# Minibinder variants against SsrA-binding protein

The target is SsrA-binding protein from Rickettsia conorii.

Target sequence: MTEYKKVIAQNKKALFNYFIEERLEAGIVLKGSEVRSLRQGKASIEESHAADTRHEVFLYNCHIAEYEKANRFNHATRRPRKLLLHTKEIKKIIGRIRIKGYTLVALSMYFNKKNKVKVELGIAKGKKLHDKRESIKEKDWKRDQSRLIRQK

Starting binder sequence: SEEEEDEEFIDFGQRVWALINKILDSEAFSGKALKLLLRVIDFLEKVEAEFNAVETDKEIHKVVAKYFDELEEYEEELEEMLEELEEAEAQ

Predicted structure:
């Protein structure tokens, strides 16, 4: 079922804050200094976000630490990074996140069994707690209105 | 382990969310269900605020540990509520 993974970073806040309906594996375009830092486990995905642009998907604000030995050839730590997905997966993502309440989240980053860096993406339904509270109140209001009408 | 506890907490959170939606959609939705849902939402807002205030895995685990038992209790309450509503709909 689940393939071997060597986890580099996990977005625990997103995993708790979103209802994840579908998970997708994406490749990621990296610089050599970034891969070396990832082998040291020096990444944070908690503040990242994924979004589509011009029919491609990018990971933004993902922190990959500078690699000490790369000196002036290092990468910008939070640079946008292109995600690698099949065309049908990109179309699915674009179609799903256009629906109100859906968003694309980055759930984890890991090395697969072939030692390639992968990003787990989630098609997620927003858990906007303020909006949910309002929905609960709205259902109660409708129930009260129905009772008042019947009493008359 | 701490990582296992964090993963279990995440799983509980996802189940809690699913239960909230099922209860909200129930035809037998009641004032008792309303009170429970608002308490759970208040709790989840508190947890979200504390997660947003921290960044490291160690800090995240402290939030998980702080709220683990309360989240588990809410999941149980929501399951019981859903069973009550489903029995009411079947009658």
């Amino acid at each position: 079922m689940t393939e071997y993974k060597k986890v580099i970073a996990q977005n625990k806040k997103a995993l708790f804050n979103y209802f994840i309906e579908e998970r997708l594996e994406a490749g990621i375009v990296l610089k050599g200094s970034e891969v070396r830092s990832l082998r040291q486990g020096k990444a944070s995905i908690e503040e990242s976000h994924a979004a589509d642009t011009r029919h491609e998907v990018f990971l933004y604000n993902c922190h990959i630490a500078e690699y000490e030995k790369a000196n002036r050839f290092n990468h910008a730590t939070r640079r946008p990074r292109k995600l690698l997905l099949h065309t049908k997966e990109i179309k699915k993502i674009i179609g799903r996140i256009r629906i109100k309440g859906y968003t694309l989240v980055a759930l984890s980053m890991y090395f697969n069994k072939k030692n390639k860096v992968k990003v787990e993406l989630g098609i997620a339904k927003g858990k906007k707690l303020h909006d949910k509270r309002e929905s609960i109140k709205e259902k109660d209001w409708k129930r009260d209105q129905s009772r008042l009408i019947r009493q008359k | 382990s701490e990582e296992e506890e964090d993963e279990e907490f995440i799983d509980f959170g996802q189940r809690v969310w699913a239960l909230i939606n099922k209860i909200l959609d129930s035809e037998a939705f009641s004032g008792k269900a309303l009170k429970l849902l608002l308490r759970v939402i208040d709790f989840l807002e508190k947890v979200e605020a504390e997660f947003n205030a921290v960044e490291t895995d160690k800090e995240i685990h402290k939030v998980v540990a702080k709220y683990f038992d309360e989240l588990e209790e809410y999941e149980e309450e929501l399951e019981e509520m859903l069973e009550e509503l489903e029995e009411a709909e079947a009658q």

All structures and binding effects described here are computed predictions, and none is a laboratory measurement.

## The target-facing sides of helices 1 and 2

In round 1, the W17E and I41F variant is predicted to be a worse binder than the starting design. The binder's Trp17 originally rests against target Phe19, Lys127, Leu129 and Lys132, and its Ile41 against target Leu129, Lys132, Arg133 and Ile136. The variant cannot be placed reliably on the target. A charge at 17 or a bulky ring at 41 could each disturb this packing, and the starting design remains the running best.

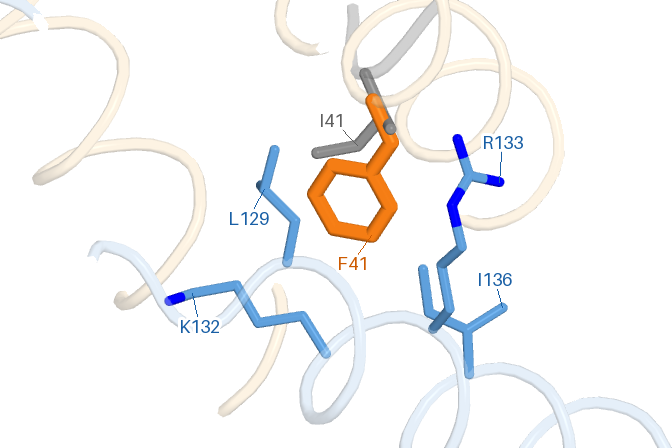
I41F beside target Leu129, Lys132, Arg133 and Ile136, with the old side chain gray, the new one orange and the target's residues blue. Only one of the repeated predictions is pictured each time, with dashes for its possible hydrogen bonds; the text follows the consensus of the predictions, so the two can differ.

Round 2 makes E7M and E48Q, which appear to improve predicted binding. Binder Glu7 has no stable partner, whereas Met7 lies against target Leu15. Binder position 48 trades packing on target Leu129 for packing and a hydrogen bond with target Asn17. Either the added nonpolar contact or the neutral amide could be responsible, and both replacements are carried forward.

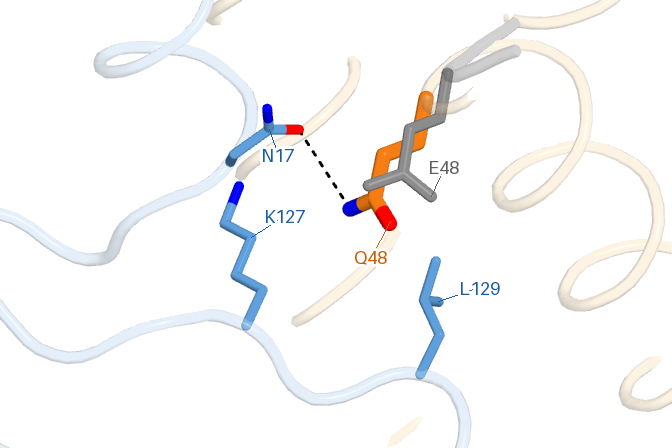
E48Q with target Asn17, Lys127 and Leu129.

If the binder takes on S30Y and L38F in round 3, its modelled engagement will likely be preserved. Binder Phe38 keeps the leucine's contact with target Ile136 and also reaches Arg133 and Lys137, while position 30 only grazes target Arg143 either way. Binder Leu24 stops packing against target Lys139. The wider reach brings no net gain, and neither replacement is kept.

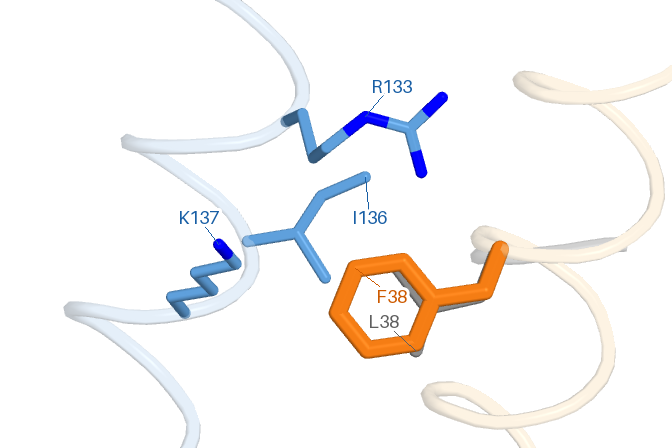
L38F with target Arg133, Ile136 and Lys137.

In round 4, the W17F and D25N variant is predicted to bind about as well as the running best, which stays unchanged. Binder Phe17 still covers target Phe19, Lys127 and Leu129, although it loses Lys132, as do the binder's Ile20 and Ile41. Position 25 hardly meets target Lys139 in either form. A smaller nonpolar ring seems able to do much of the tryptophan's work.

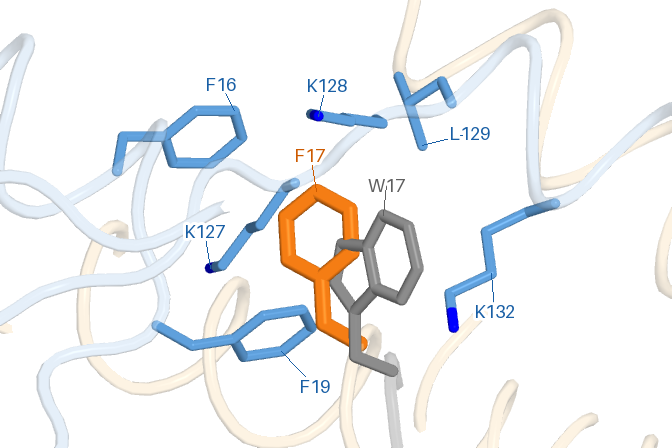
W17F with target Phe19, Lys127, Leu129 and Lys132.

## Around target Lys12, Leu15 and Phe16

Round 5 introduces M7Y and I10Y, which appear to impair predicted binding severely. Binder Tyr7 keeps target Leu15 and adds a hydrogen bond to target Gln10, but binder Tyr10 lacks the isoleucine's contact with target Phe16. The salt bridge from binder Glu3 to target Lys12 also disappears. The large, polar-tipped rings may change how helix 1 sits, and both are dropped.

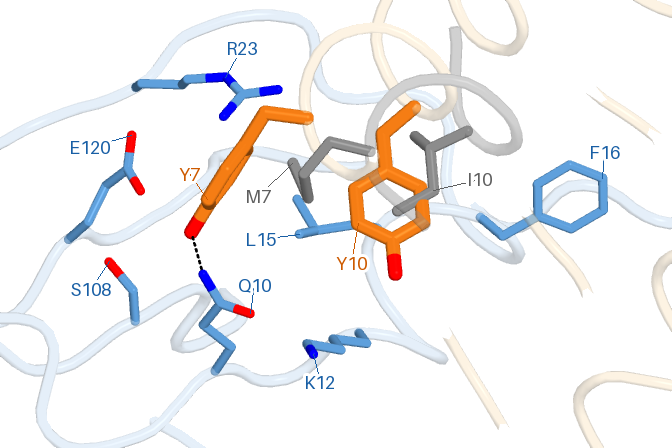
M7Y and I10Y with target Gln10, Lys12, Leu15 and Phe16.

With W17F and I60Q in round 6, engagement is expected to be greatly impaired. Binder Phe17 now touches target Leu15, Phe19 and Leu129, losing Lys127 and Lys132. In helix 3, binder Gln60 retains target Lys12 but not Glu46, and elsewhere binder Phe9 leaves target Phe16. Because W17F is tolerated in round 4, suspicion falls on the polar glutamine or on the combination. Neither is retained.

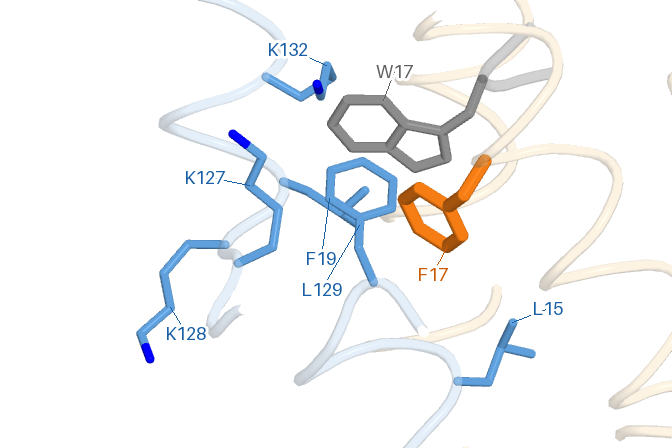
W17F with target Leu15, Phe19, Lys127, Leu129 and Lys132.

In round 7, the D6W and D57N variant is a worse predicted binder than the running best and is set aside. Binder Trp6 lies against target Lys12 and Leu15 but cannot form the aspartate's salt bridge to that lysine. Binder Asn57 removes a negative charge near target Glu46 and hydrogen-bonds to target Lys12. That looks favorable, so the lost salt bridge or the tryptophan's bulk may outweigh it.

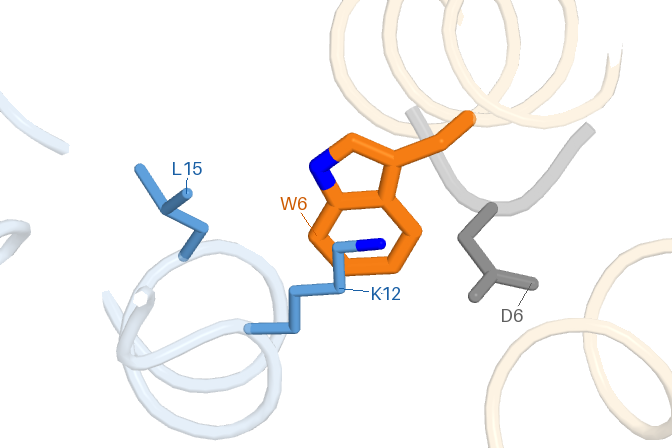
D6W with target Lys12 and Leu15.

Round 8 pairs D6Q with L34M, which probably impairs predicted binding. Binder Gln6 offers target Lys12 a neutral hydrogen bond in place of a salt bridge. In helix 2, Met34 meets target Ile136 and Asp140 just as the leucine does. Together with round 7, this suggests that the charge at binder position 6 is useful, though neither round isolates it. The running best stands.

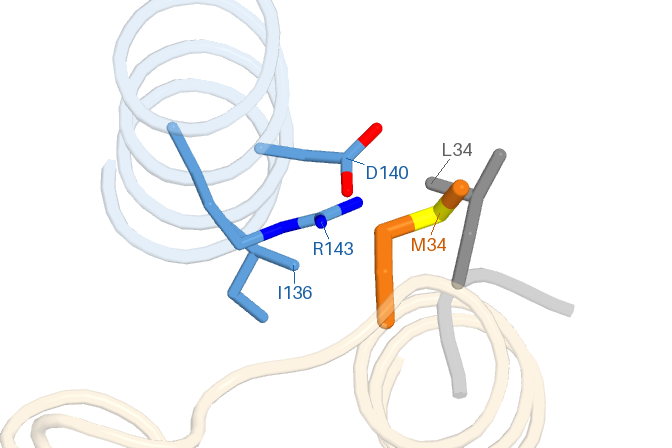
L34M with target Ile136, Asp140 and Arg143.

If the binder takes on E3V and V47Y in round 9, its computed engagement will likely be much weaker. Binder Val3 gives up the salt bridge to target Lys12 and finds no lasting contact. Binder Tyr47 only skims target Phe16, against which the smaller valine packs. Each replacement removes an interaction, so either may contribute, and both are discarded.

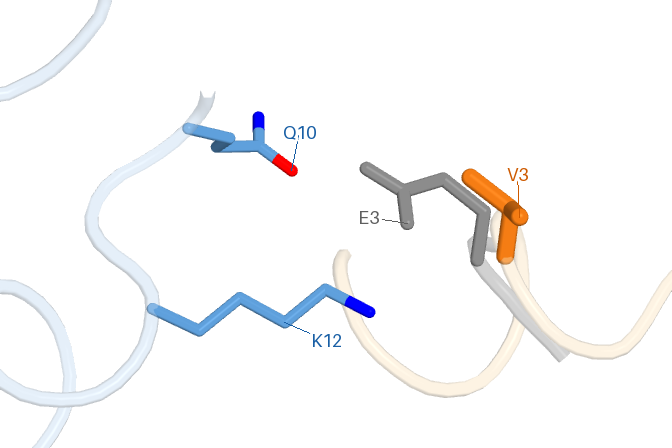
E3V with target Gln10 and Lys12.

## Helix 1, the following loop and the ends of helix 2

In round 10, the W17Q and L24Y variant is predicted to bind far worse than the running best and is not kept. The binder shifts on the target. Its Gln17 meets target Tyr18, Phe19 and the Phe16 backbone, abandoning Lys127, Leu129 and Lys132. Binder position 24 moves from target Ser135, Ile136 and Lys139 to Lys127, Lys128 and Lys132. The new hydrogen bonds at both positions apparently cannot make up for the original nonpolar packing.

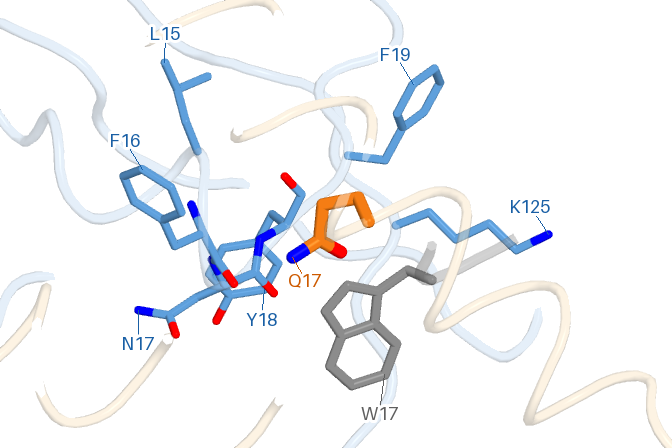
W17Q with target Phe16, Tyr18 and Phe19, the old binder overlaid on the new pose.

Round 11 brings S30G and N52E, which appear to have essentially no effect on predicted binding. Before and after, binder loop position 30 only brushes target Arg143, and position 52 in helix 2 only brushes target Lys13 and Asn17. Such marginal contacts plausibly leave little to gain or lose. The running best is unchanged.

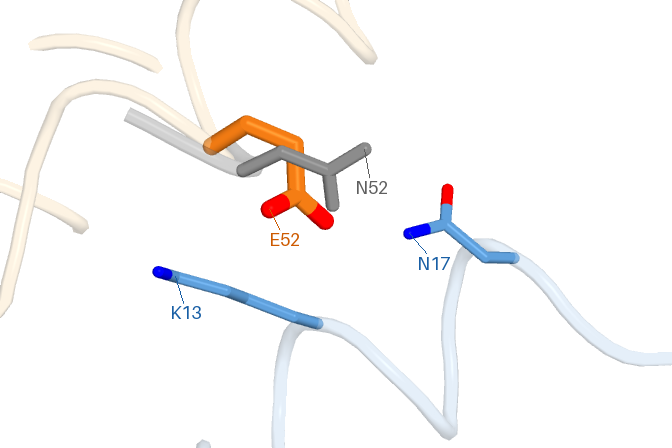
N52E with target Lys13 and Asn17.

With I10W and F29Y in round 12, engagement is expected to fall sharply. Binder Trp10 keeps target Leu15 but leaves Lys12 and Phe16 for the target's Gln10, Arg23 and Leu107. Binder Tyr29 rests on target Lys139, as the phenylalanine does. The contacts make position 10 the likelier cause, since it also loses target Phe16 in round 5. Both replacements are dropped.

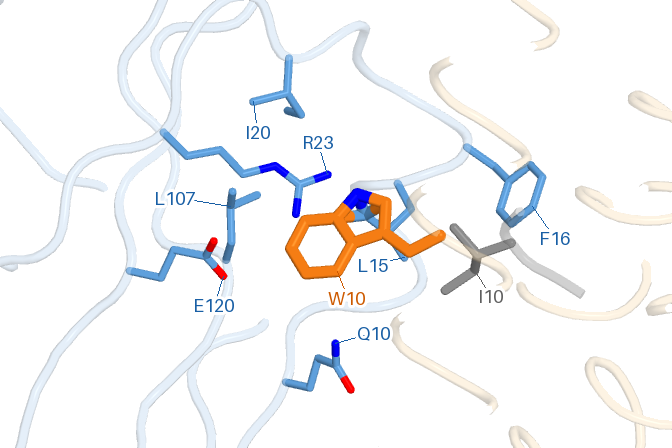
I10W with target Gln10, Leu15, Phe16, Arg23 and Leu107.

In round 13, the L34A and F51I variant is a better predicted binder than the running best. Binder Ala34 keeps target Asp140 but loses Ile136, and binder Ile51 keeps target Phe16 but loses Lys13. Meanwhile binder Asn52 gains hydrogen bonds to target Asn17 and, through the backbone, Lys13, and binder Gln14 reaches target Phe19. The smaller side chains may let other residues settle closer. Both replacements are carried forward.

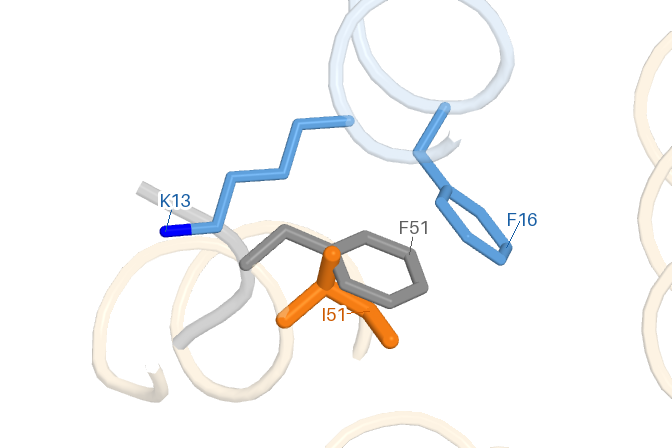
F51I with target Lys13 and Phe16.

Round 14 makes W17Q and I20E, which appear to weaken predicted binding greatly. The binder shifts again, and its Gln17 exchanges all the tryptophan's packing for hydrogen bonds to the backbone of target Leu15 and Tyr18. Binder Ile20 lies against target Lys132, whereas Glu20 forms a salt bridge with target Lys127. Polar side chains seem poor substitutes on this patch, and neither is kept.

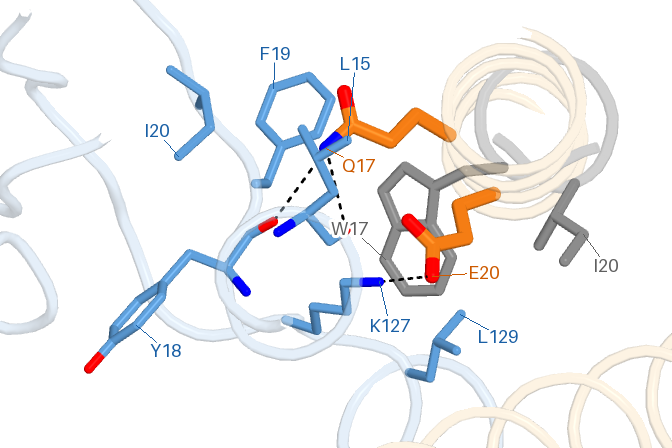
W17Q and I20E with target Leu15, Tyr18, Phe19 and Lys127, the old binder overlaid on the new pose.

If the binder takes on S30D and I51K in round 15, its modelled engagement will likely be severely impaired. No dependable bound arrangement emerges, so the new contacts are unknown. Binder Ser30 scarcely reaches target Arg143 and has tolerated other replacements, while Ile51 sits against target Phe16. A charged lysine beside that ring is the more plausible problem. The running best stays.

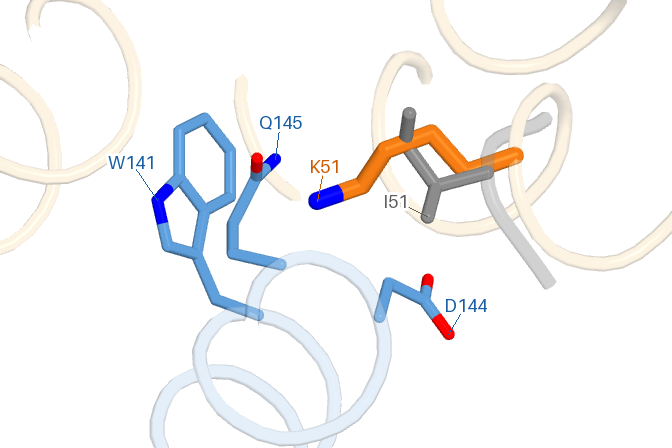
I51K with target Trp141, Asp144 and Gln145, the old binder overlaid on the new pose.

## The middle of the interface, from target Leu129 to Phe16

In round 16, the D25E and E45D variant is predicted to bind worse than the running best and is set aside. Binder position 25 remains at the fringe of target Lys139. Binder Asp45 keeps both the contact with target Leu129 and the salt bridge to Arg133, but the binder's Leu44 and Gln48, which both touch Leu129 in the running best, lose it. The shorter acid may hold its bridge at the cost of nearby packing.

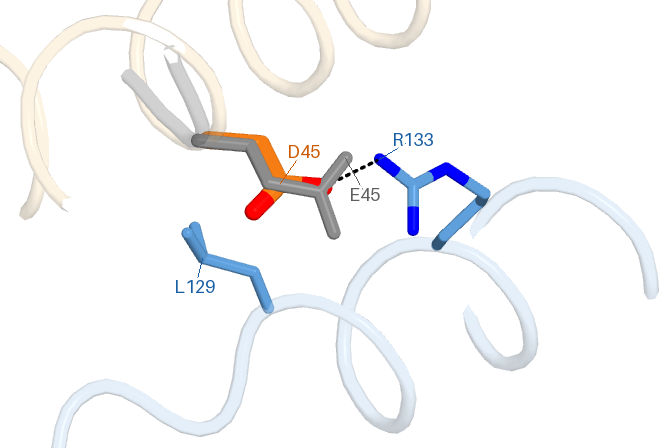
E45D with target Leu129 and Arg133.

Round 17 combines W17Y and Q48K, which appear to impair predicted binding. Binder Tyr17 retains target Phe19, Lys127 and Leu129 but not Lys132. Binder Lys48 leaves target Leu129 for Asn17 and a hydrogen bond to the Lys127 backbone. Reduced packing or an added positive charge near the target's lysines could explain the result, and neither replacement is retained.

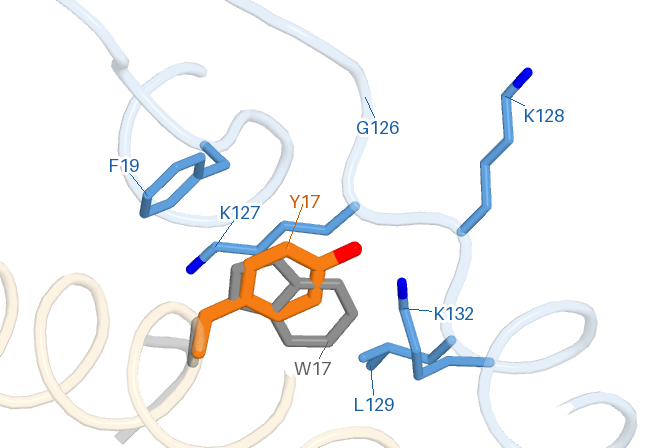
W17Y with target Phe19, Lys127, Leu129 and Lys132.

With W17Y and N52E in round 18, engagement is again expected to be impaired, and the running best stands. Binder Tyr17 keeps all the tryptophan's partners and adds a hydrogen bond to the backbone of target Lys127. Binder Glu52 preserves the bonds to target Lys13 and Asn17. These contacts do not explain the decline, although elsewhere binder Gln48 loses target Leu129 and binder Ile60 loses target Lys12.

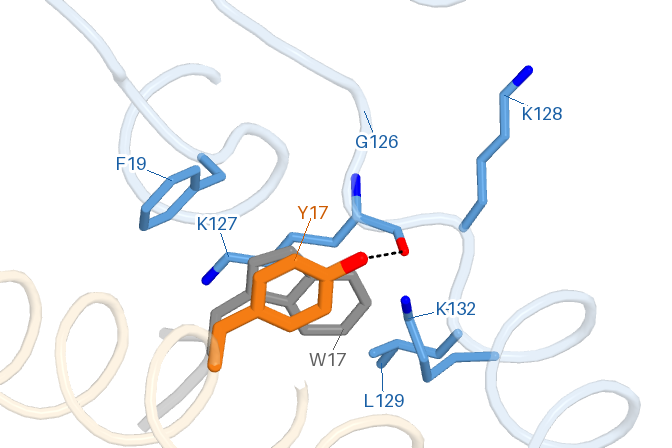
W17Y with target Phe19, Gly126, Lys127, Lys128, Leu129 and Lys132.

In round 19, the I10F and G13S variant is predicted to be a better binder than the running best. Binder Ile10 at this stage touches target Leu15 and Phe16, and Phe10 keeps both while adding Lys12. Binder Gly13 only grazes target Lys127, whereas Ser13 lies against target Phe16, which binder Val47 also regains. Fuller enclosure of that ring may explain the gain, though the two replacements cannot be separated. Both are kept.

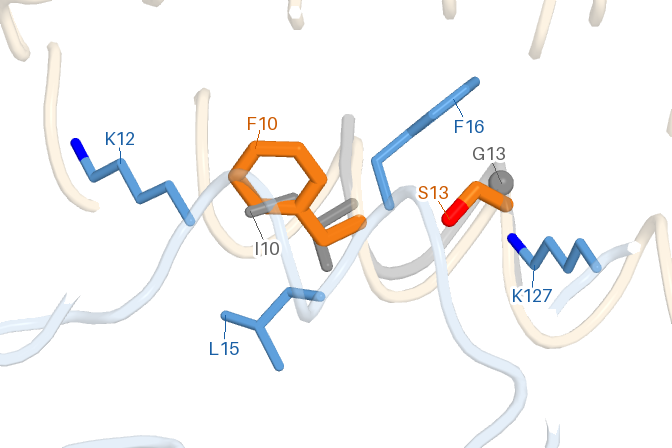
I10F and G13S with target Lys12, Leu15, Phe16 and Lys127.

## The whole interface

The overall best design carries E7M, I10F, G13S, L34A, E48Q and F51I. It is predicted to bind far better than the starting design, and its interface is modelled with confidence.

Final binder sequence: SEEEEDMEFFDFSQRVWALINKILDSEAFSGKAAKLLLRVIDFLEKVQAEINAVETDKEIHKVVAKYFDELEEYEEELEEMLEELEEAEAQ

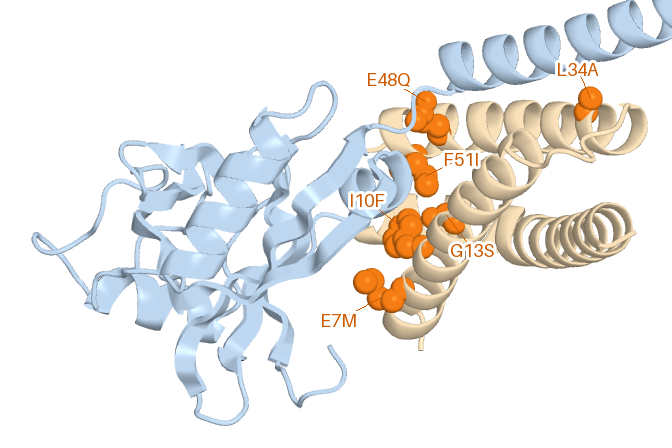
The final complex, with the target pale blue, the binder pale orange and the side chains that differ from the start as orange spheres.

The predictions favor a mostly nonpolar cover over target Leu15 and Phe16, built from binder Met7, Phe9, Phe10, Val47 and Ile51, with a small serine at 13. Position 10 suits phenylalanine or isoleucine, while tyrosine and tryptophan there lose target Phe16. Against target Phe19, Lys127 and Leu129, binder position 17 does best as tryptophan, with phenylalanine tolerated in one pairing. The binder's Ile20, Leu24, Leu37, Leu38 and Ile41 continue the hydrophobic surface along the target helix that carries Lys132 and Ile136.

Around this core, the favored designs keep acids at binder positions 3 and 6 for target Lys12, and Asp42 and Glu45 for target Arg133. The amides of binder Gln48 and Asn52 pair with target Asn17, and binder Gln14 bonds to the target's backbone. Binder positions 25 and 30 make little contact.

Because the replacements come in pairs, what to avoid is an inference. The predictions disfavor variants with glutamate, glutamine or tyrosine at binder position 17, a charge at 20 or 51, tyrosine at 24 or 47, glutamine at 60, or no acid at 3 or 6. Extra bulk or a new hydrogen bond generally fails to help when it comes at the cost of packing on target Phe16 and Leu129.